# Minibinder variants against the carbamoyl phosphate synthase small chain

The binder covered a patch of strands and flanking loops on the glutamine amidotransferase type-1 domain of the carbamoyl phosphate synthase small chain from *Polynucleobacter necessarius* subsp. *necessarius*. All structures and binding changes here were computed, not measured.

Target sequence: KVVAYDFGVKRNILRMLTERGCQLTVVPAQTTAAEVLAMNPDGVFFSNGPGDPGPCDYAIAAAKEIIEKGVPTFGICLGHQIMGLAAGAKTLKMKFGHHGANHPVKDLDTGRVAITSQNHGFAVDANTLPDNIRVTHVSLFDGSLQGLAWKDKPELCFQGHPEASPGPHDIAYLFDRFVELMNAASKK

Starting 65-residue minibinder: SRREREELERELEEVVREFRRHTKNITEEDAREVIRLMIEQIRRGEFGREDLRQQRQYLKALKGQ

Co-folded model of the target and the binder:
Amino acid sequence: KVVAYDFGVKRNILRMLTERGCQLTVVPAQTTAAEVLAMNPDGVFFSNGPGDPGPCDYAIAAAKEIIEKGVPTFGICLGHQIMGLAAGAKTLKMKFGHHGANHPVKDLDTGRVAITSQNHGFAVDANTLPDNIRVTHVSLFDGSLQGLAWKDKPELCFQGHPEASPGPHDIAYLFDRFVELMNAASKK
Amino acid sequence: SRREREELERELEEVVREFRRHTKNITEEDAREVIRLMIEQIRRGEFGREDLRQQRQYLKALKGQ
């Protein structure tokens, strides 16, 4: 069971979760952590969305509480930025941003290169990351932060768009990794 | 056409190698894999001239930093 926050979530992202066996409950962006935790989820998803992550106070507070409880959490695009802010990192406005379906990213855990779809003007500032957060992905064009994982919790996130159409599909494995985190957590 | 695809592939390789020379973020191994994957995109019709123009524009912006 996955509770997904809706910040303007793309239907294909939800499909990618359901194709992997996730039973979805979609909640409004202002839903509190207490409300979500009361649903007893196996995992929480923070979706893509438009705009600056800074004004998303409700979502940042919810993400912080959910992550502190150790619930497996996955975020993409805006959700990635919300999770970074919830961890205590800061965001910065990029001078040029990343826009396009052909942005190469390296998975630092596996060495795998993936071509990603990017559409963002803000980034999590790698220099502000707390010690319990590690960088999992970087841009091969400029070295910017593209993915995060928590060292001590079942949490991960990614800046790009792993969904299909019209972009590359190479990063879709992150959805499988999220499922693996939820499965591992339920066994404990 | 096939000739246009082959020209695009050659130009893509050049752009990726320029990223490697300029940014130092890409190892030779990484560059080869990026090229391979993007050539596959070209052959599937998922990468065209506009995409290459955008990459060149991005490279130019990085050089200006």

The binder's second helix lay across target Pro104, Lys106, Val113 and Ile115, while its third met target Phe96, His98, Asn102, Phe141 and Asp142. Below, residues numbered up to 65 belong to the binder and higher numbers to the target. Each variant was built on the best design so far, the template.

## M38L and Q41R

In helix 2, Met38 touched target Asn102, Pro104 and Ile115, and Gln41 touched Ile115. Benchmarked against the start, the variant ranked slightly higher for predicted binding and became the template. Leu38 gave up Pro104, while Arg41 kept Ile115 and added a hydrogen bond to Asn102, which may have outweighed the lost packing.

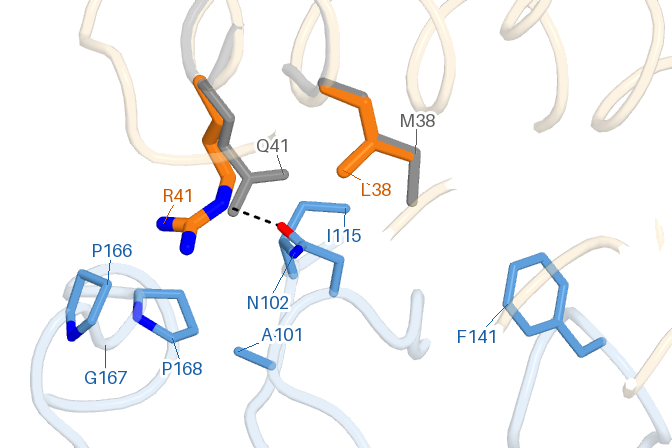
M38L and Q41R near target Asn102 and Ile115, with old side chains gray, new ones orange and target residues blue. Dashes in these pictures mark polar contacts in a single prediction; the discussion ignores those that don't recur across predictions.

## F19H and Y58E

Phe19 in helix 1 rested on target Phe141, as did Tyr58 in helix 3, which also hydrogen-bonded to His98 and Asp142. Applied to this binder, the pair was predicted to be about neutral and was not kept. His19 added a bond to the Phe141 backbone. Glu58 bonded to the His99 backbone but left Phe141 and Asp142, so gains and losses may have cancelled.

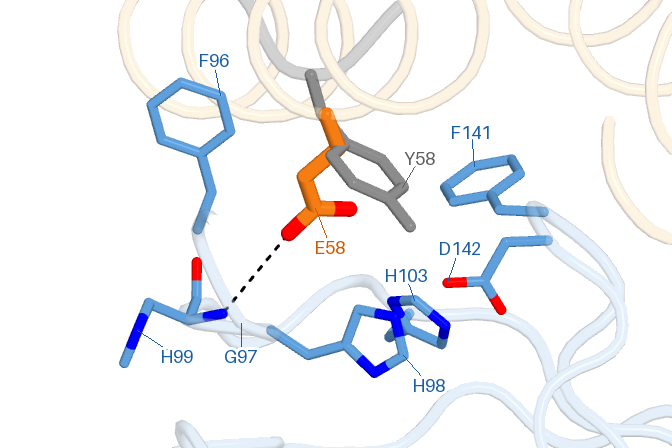
Y58E near target His98, His99, Phe141 and Asp142.

## N25Q and L38R

Loop residue Asn25 touched target Gly143, and Leu38 lay against Asn102 and Ile115. By the model's reckoning, this variant was a weaker binder than the template, which stayed. It could not be placed reliably on the target. Burying arginine's charge beside Ile115 was a plausible cost, though inseparable from N25Q.

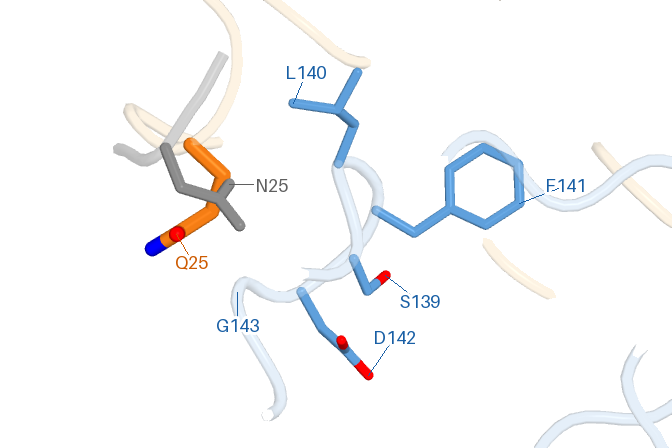
N25Q beside the target loop from Ser139 to Gly143.

## R44Q and Q65Y

Arg44 in helix 2 had no lasting target contact, while terminal Gln65 bonded to Lys95 and touched Phe96. On a quick computational pass, the pair seemed binding-neutral and was set aside. Neither new residue held onto the target, suggesting that the terminal contacts mattered little.

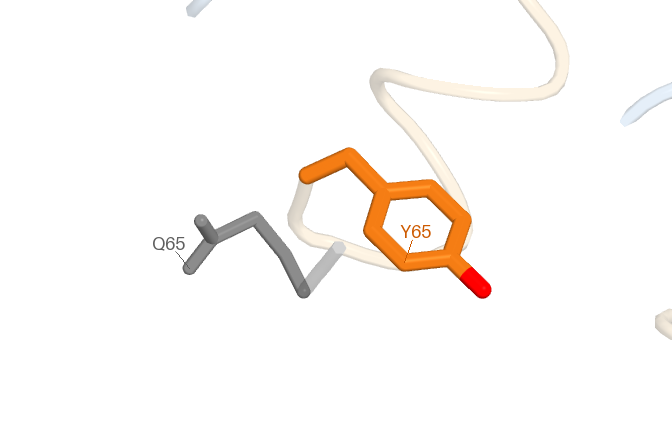
Q65Y, with the old binder overlaid on the new pose and no target residue close enough to draw.

## N25R and R41W

Asn25 touched target Gly143, and Arg41 bonded to Asn102 while leaning on Ile115. Taken together, the substitutions appeared to disfavor modelled binding and were dropped. Arg25 still met Gly143. Trp41 kept Ile115 but bonded to the Pro168 backbone instead of Asn102, which binder Leu38 also lost. A looser hold on Asn102 may have been responsible.

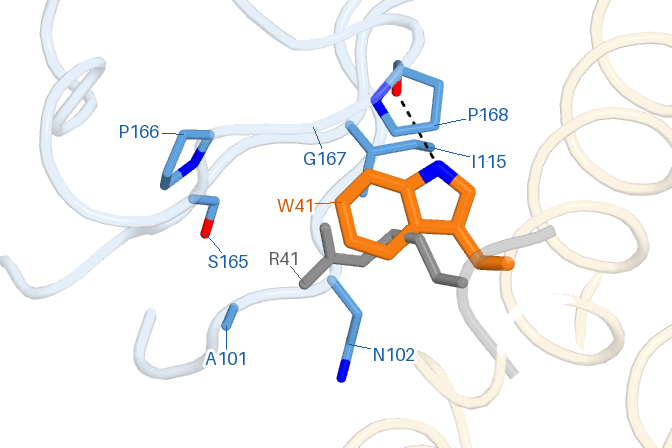
R41W near target Asn102, Ile115 and Pro168.

## F19V and E46Q

Phe19 rested on target Phe141, and loop residue Glu46 only grazed Asn102 and Pro166. Introducing the pair decreased predicted affinity, so the template stayed. Val19 still reached Phe141 and the Gln46 backbone bonded to Asn102, but binder Tyr58 traded its His98 and Asp142 bonds for one to the His99 backbone. The smaller valine may have supported this region less well.

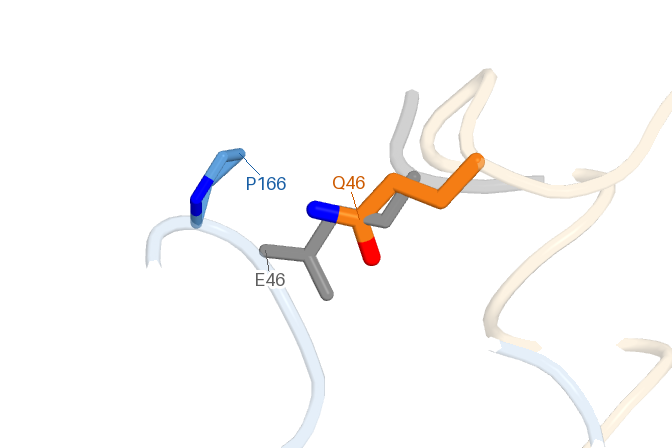
E46Q beside target Pro166.

## N25G and E46L

Asn25 lay against target Gly143, and Glu46 brushed Asn102 and Pro166. Against the template, the variant ranked higher for predicted binding and replaced it. Gly25 made no persistent contact, but nearby binder Thr23 gained a bond to the Phe141 backbone and contact with Asp142. The Leu46 backbone bonded to Asn102, as that of Gln46 had. Glycine's flexibility may have let its loop settle closer, though neither substitution was tested alone.

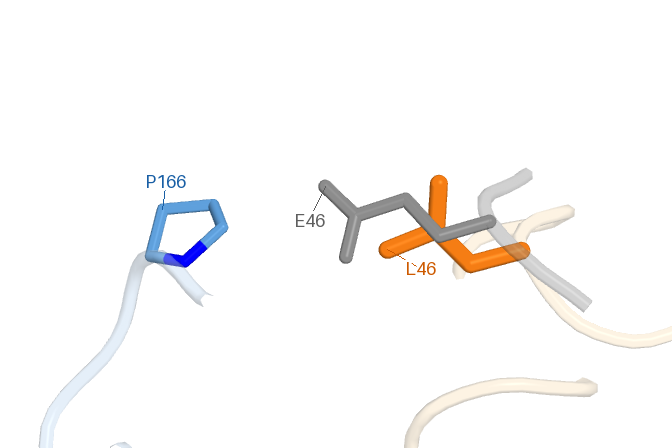
E46L beside target Pro166.

## F47N and Q54M

Loop residue Phe47 covered target Asn102, and Gln54 in helix 3 skimmed His99 and Gly100. The pair was predicted to be detrimental to binding and was discarded. Asn47 hydrogen-bonded to Asn102 and Met54 touched His99, but the Leu46 backbone bond disappeared. A small polar group was perhaps a poor replacement for the ring.

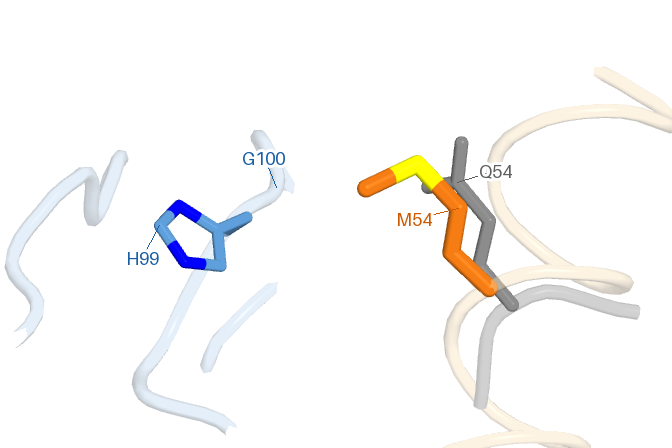
Q54M near target His99 and Gly100.

## L37W and Y58S

Leu37 in helix 2 sat against target Val113, Ile115 and His169, while Tyr58 engaged His98, Phe141 and Asp142. The model judged this variant a far weaker binder, and it was rejected. No trustworthy pose emerged. Crowding by tryptophan, loss of the tyrosine ring, or both could have contributed.

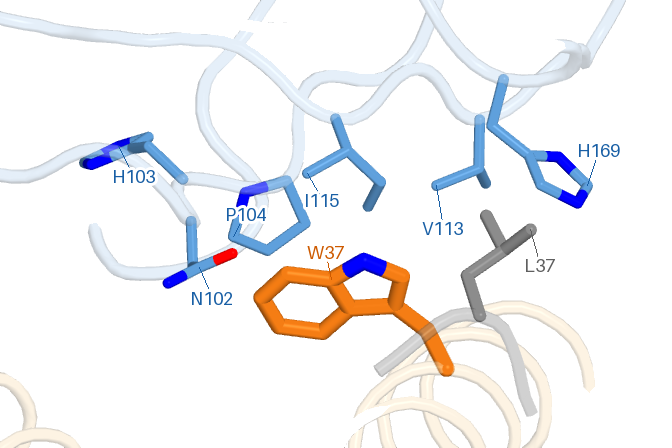
L37W near target Val113, Ile115 and His169.

## L37Q and Q55H

Leu37 contacted target Val113, Ile115 and His169, while Gln55 in helix 3 bonded to the Asn102 backbone and touched Phe141. In the calculation, the pair seemed binding-neutral and was not adopted. Gln37 kept leucine's neighbors and bonded to the Val113 backbone, and His55 reproduced glutamine's contacts. Both apparently filled the old roles.

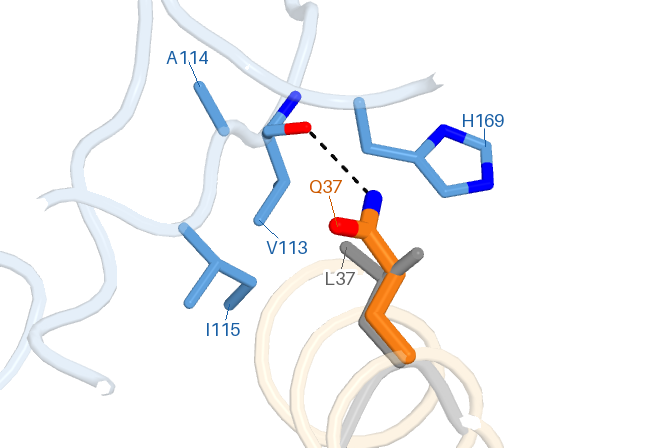
L37Q near target Val113, Ile115 and His169.

## T23W and E33T

Loop residue Thr23 bonded to the target Phe141 backbone and touched Asp142, and Glu33 in helix 2 touched Val113. Together, the substitutions appeared neutral for computed binding, leaving the template unchanged. Thr33 kept Val113. Trp23 lost the bond but spread over Leu140, Asp142 and Gly143, possibly an even trade.

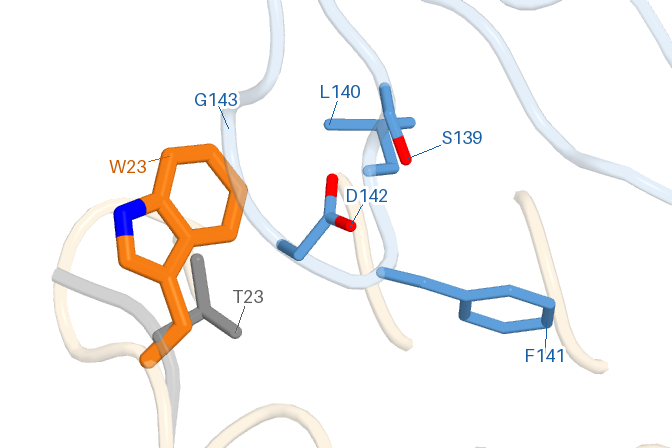
T23W near target Leu140, Phe141, Asp142 and Gly143.

## F47S and Q54M

Phe47 lay on target Asn102, and Gln54 scarcely reached His99 and Gly100. Introducing the pair greatly decreased predicted affinity, and it was dropped. No dependable pose was available. Only Ser47 distinguished this variant from the milder loss with F47N and Q54M, suggesting that shrinking position 47 further was costly.

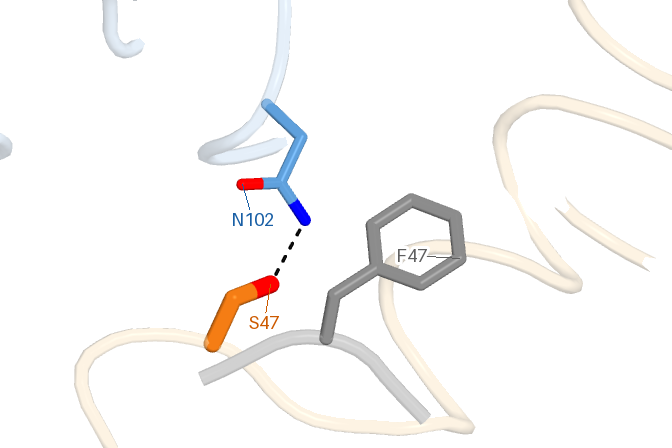
F47S beside target Asn102.

## F47Y and Y58H

Phe47 covered target Asn102, while Tyr58 bonded to His98 and Asp142 and touched Phe141. Benchmarked against the template, the variant ranked higher for predicted binding and was carried forward. Tyr47 stayed on Asn102, His58 kept Phe141 and the Asp142 bond without His98, and binder Ile26 gained Phe141. The smaller ring at 58 may have fitted that loop better, but the contacts did not settle which substitution helped.

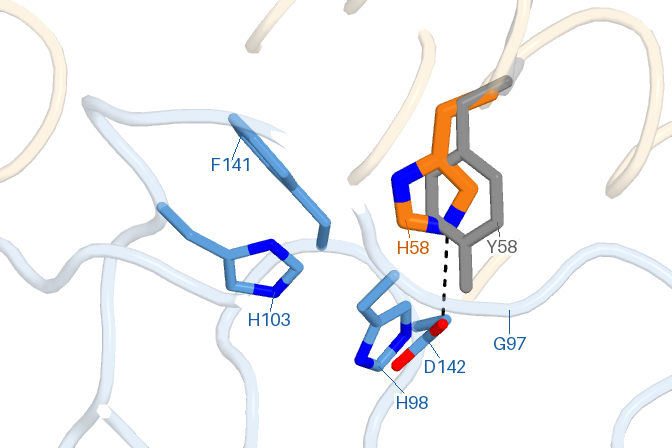
Y58H near target His98, Phe141 and Asp142.

## L38F and Q55H

Leu38 touched target Asn102 and Ile115, and Gln55 linked the Asn102 backbone with Phe141. By the model's reckoning, the variant was a slightly weaker binder, and it was not kept. Phe38 additionally reached Pro104 and Phe141, and His55 retained the backbone bond. The added contacts did not explain the decline, although mild crowding was possible.

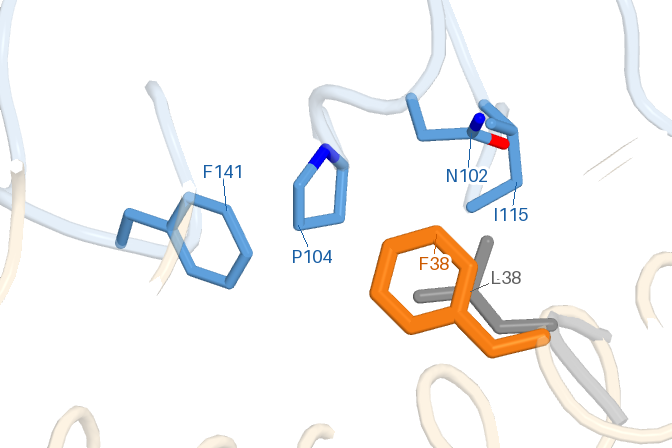
L38F near target Asn102, Pro104, Ile115 and Phe141.

## The final design and the target's preferences

The best design carried N25G, M38L, Q41R, E46L, F47Y and Y58H. It ranked far above the start for predicted binding, with moderate confidence in its modelled interface.

Final sequence: SRREREELERELEEVVREFRRHTKGITEEDAREVIRLLIERIRRGLYGREDLRQQRQHLKALKGQ

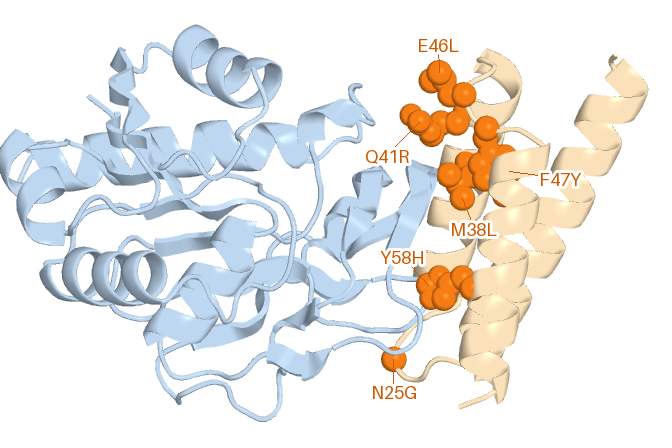
The final complex, with the target pale blue, the binder pale orange and side chains that differ from the start as orange spheres.

The predictions favored surrounding target Asn102 with hydrogen bonds, from binder Arg41, Asp51, Gln55 and the backbone at 46, alongside an aromatic ring at 47. Medium-sized side chains at 37 and 38 suited the hydrophobic surface at target Val113 and Ile115, with glutamine tolerated at 37. Binder Asp30 supplied a salt bridge to Lys106. The target's Leu140–Asp142 loop was best met by binder Phe19, Ile26 and Val34 for packing and Thr23 and His58 for hydrogen bonds, with glycine at 25.

The predictions disfavored variants with small polar residues at 47, serine at 58, valine at 19, tryptophan at 37 or 41, or arginine at 38. Because substitutions came in pairs, these individual preferences remained inferences.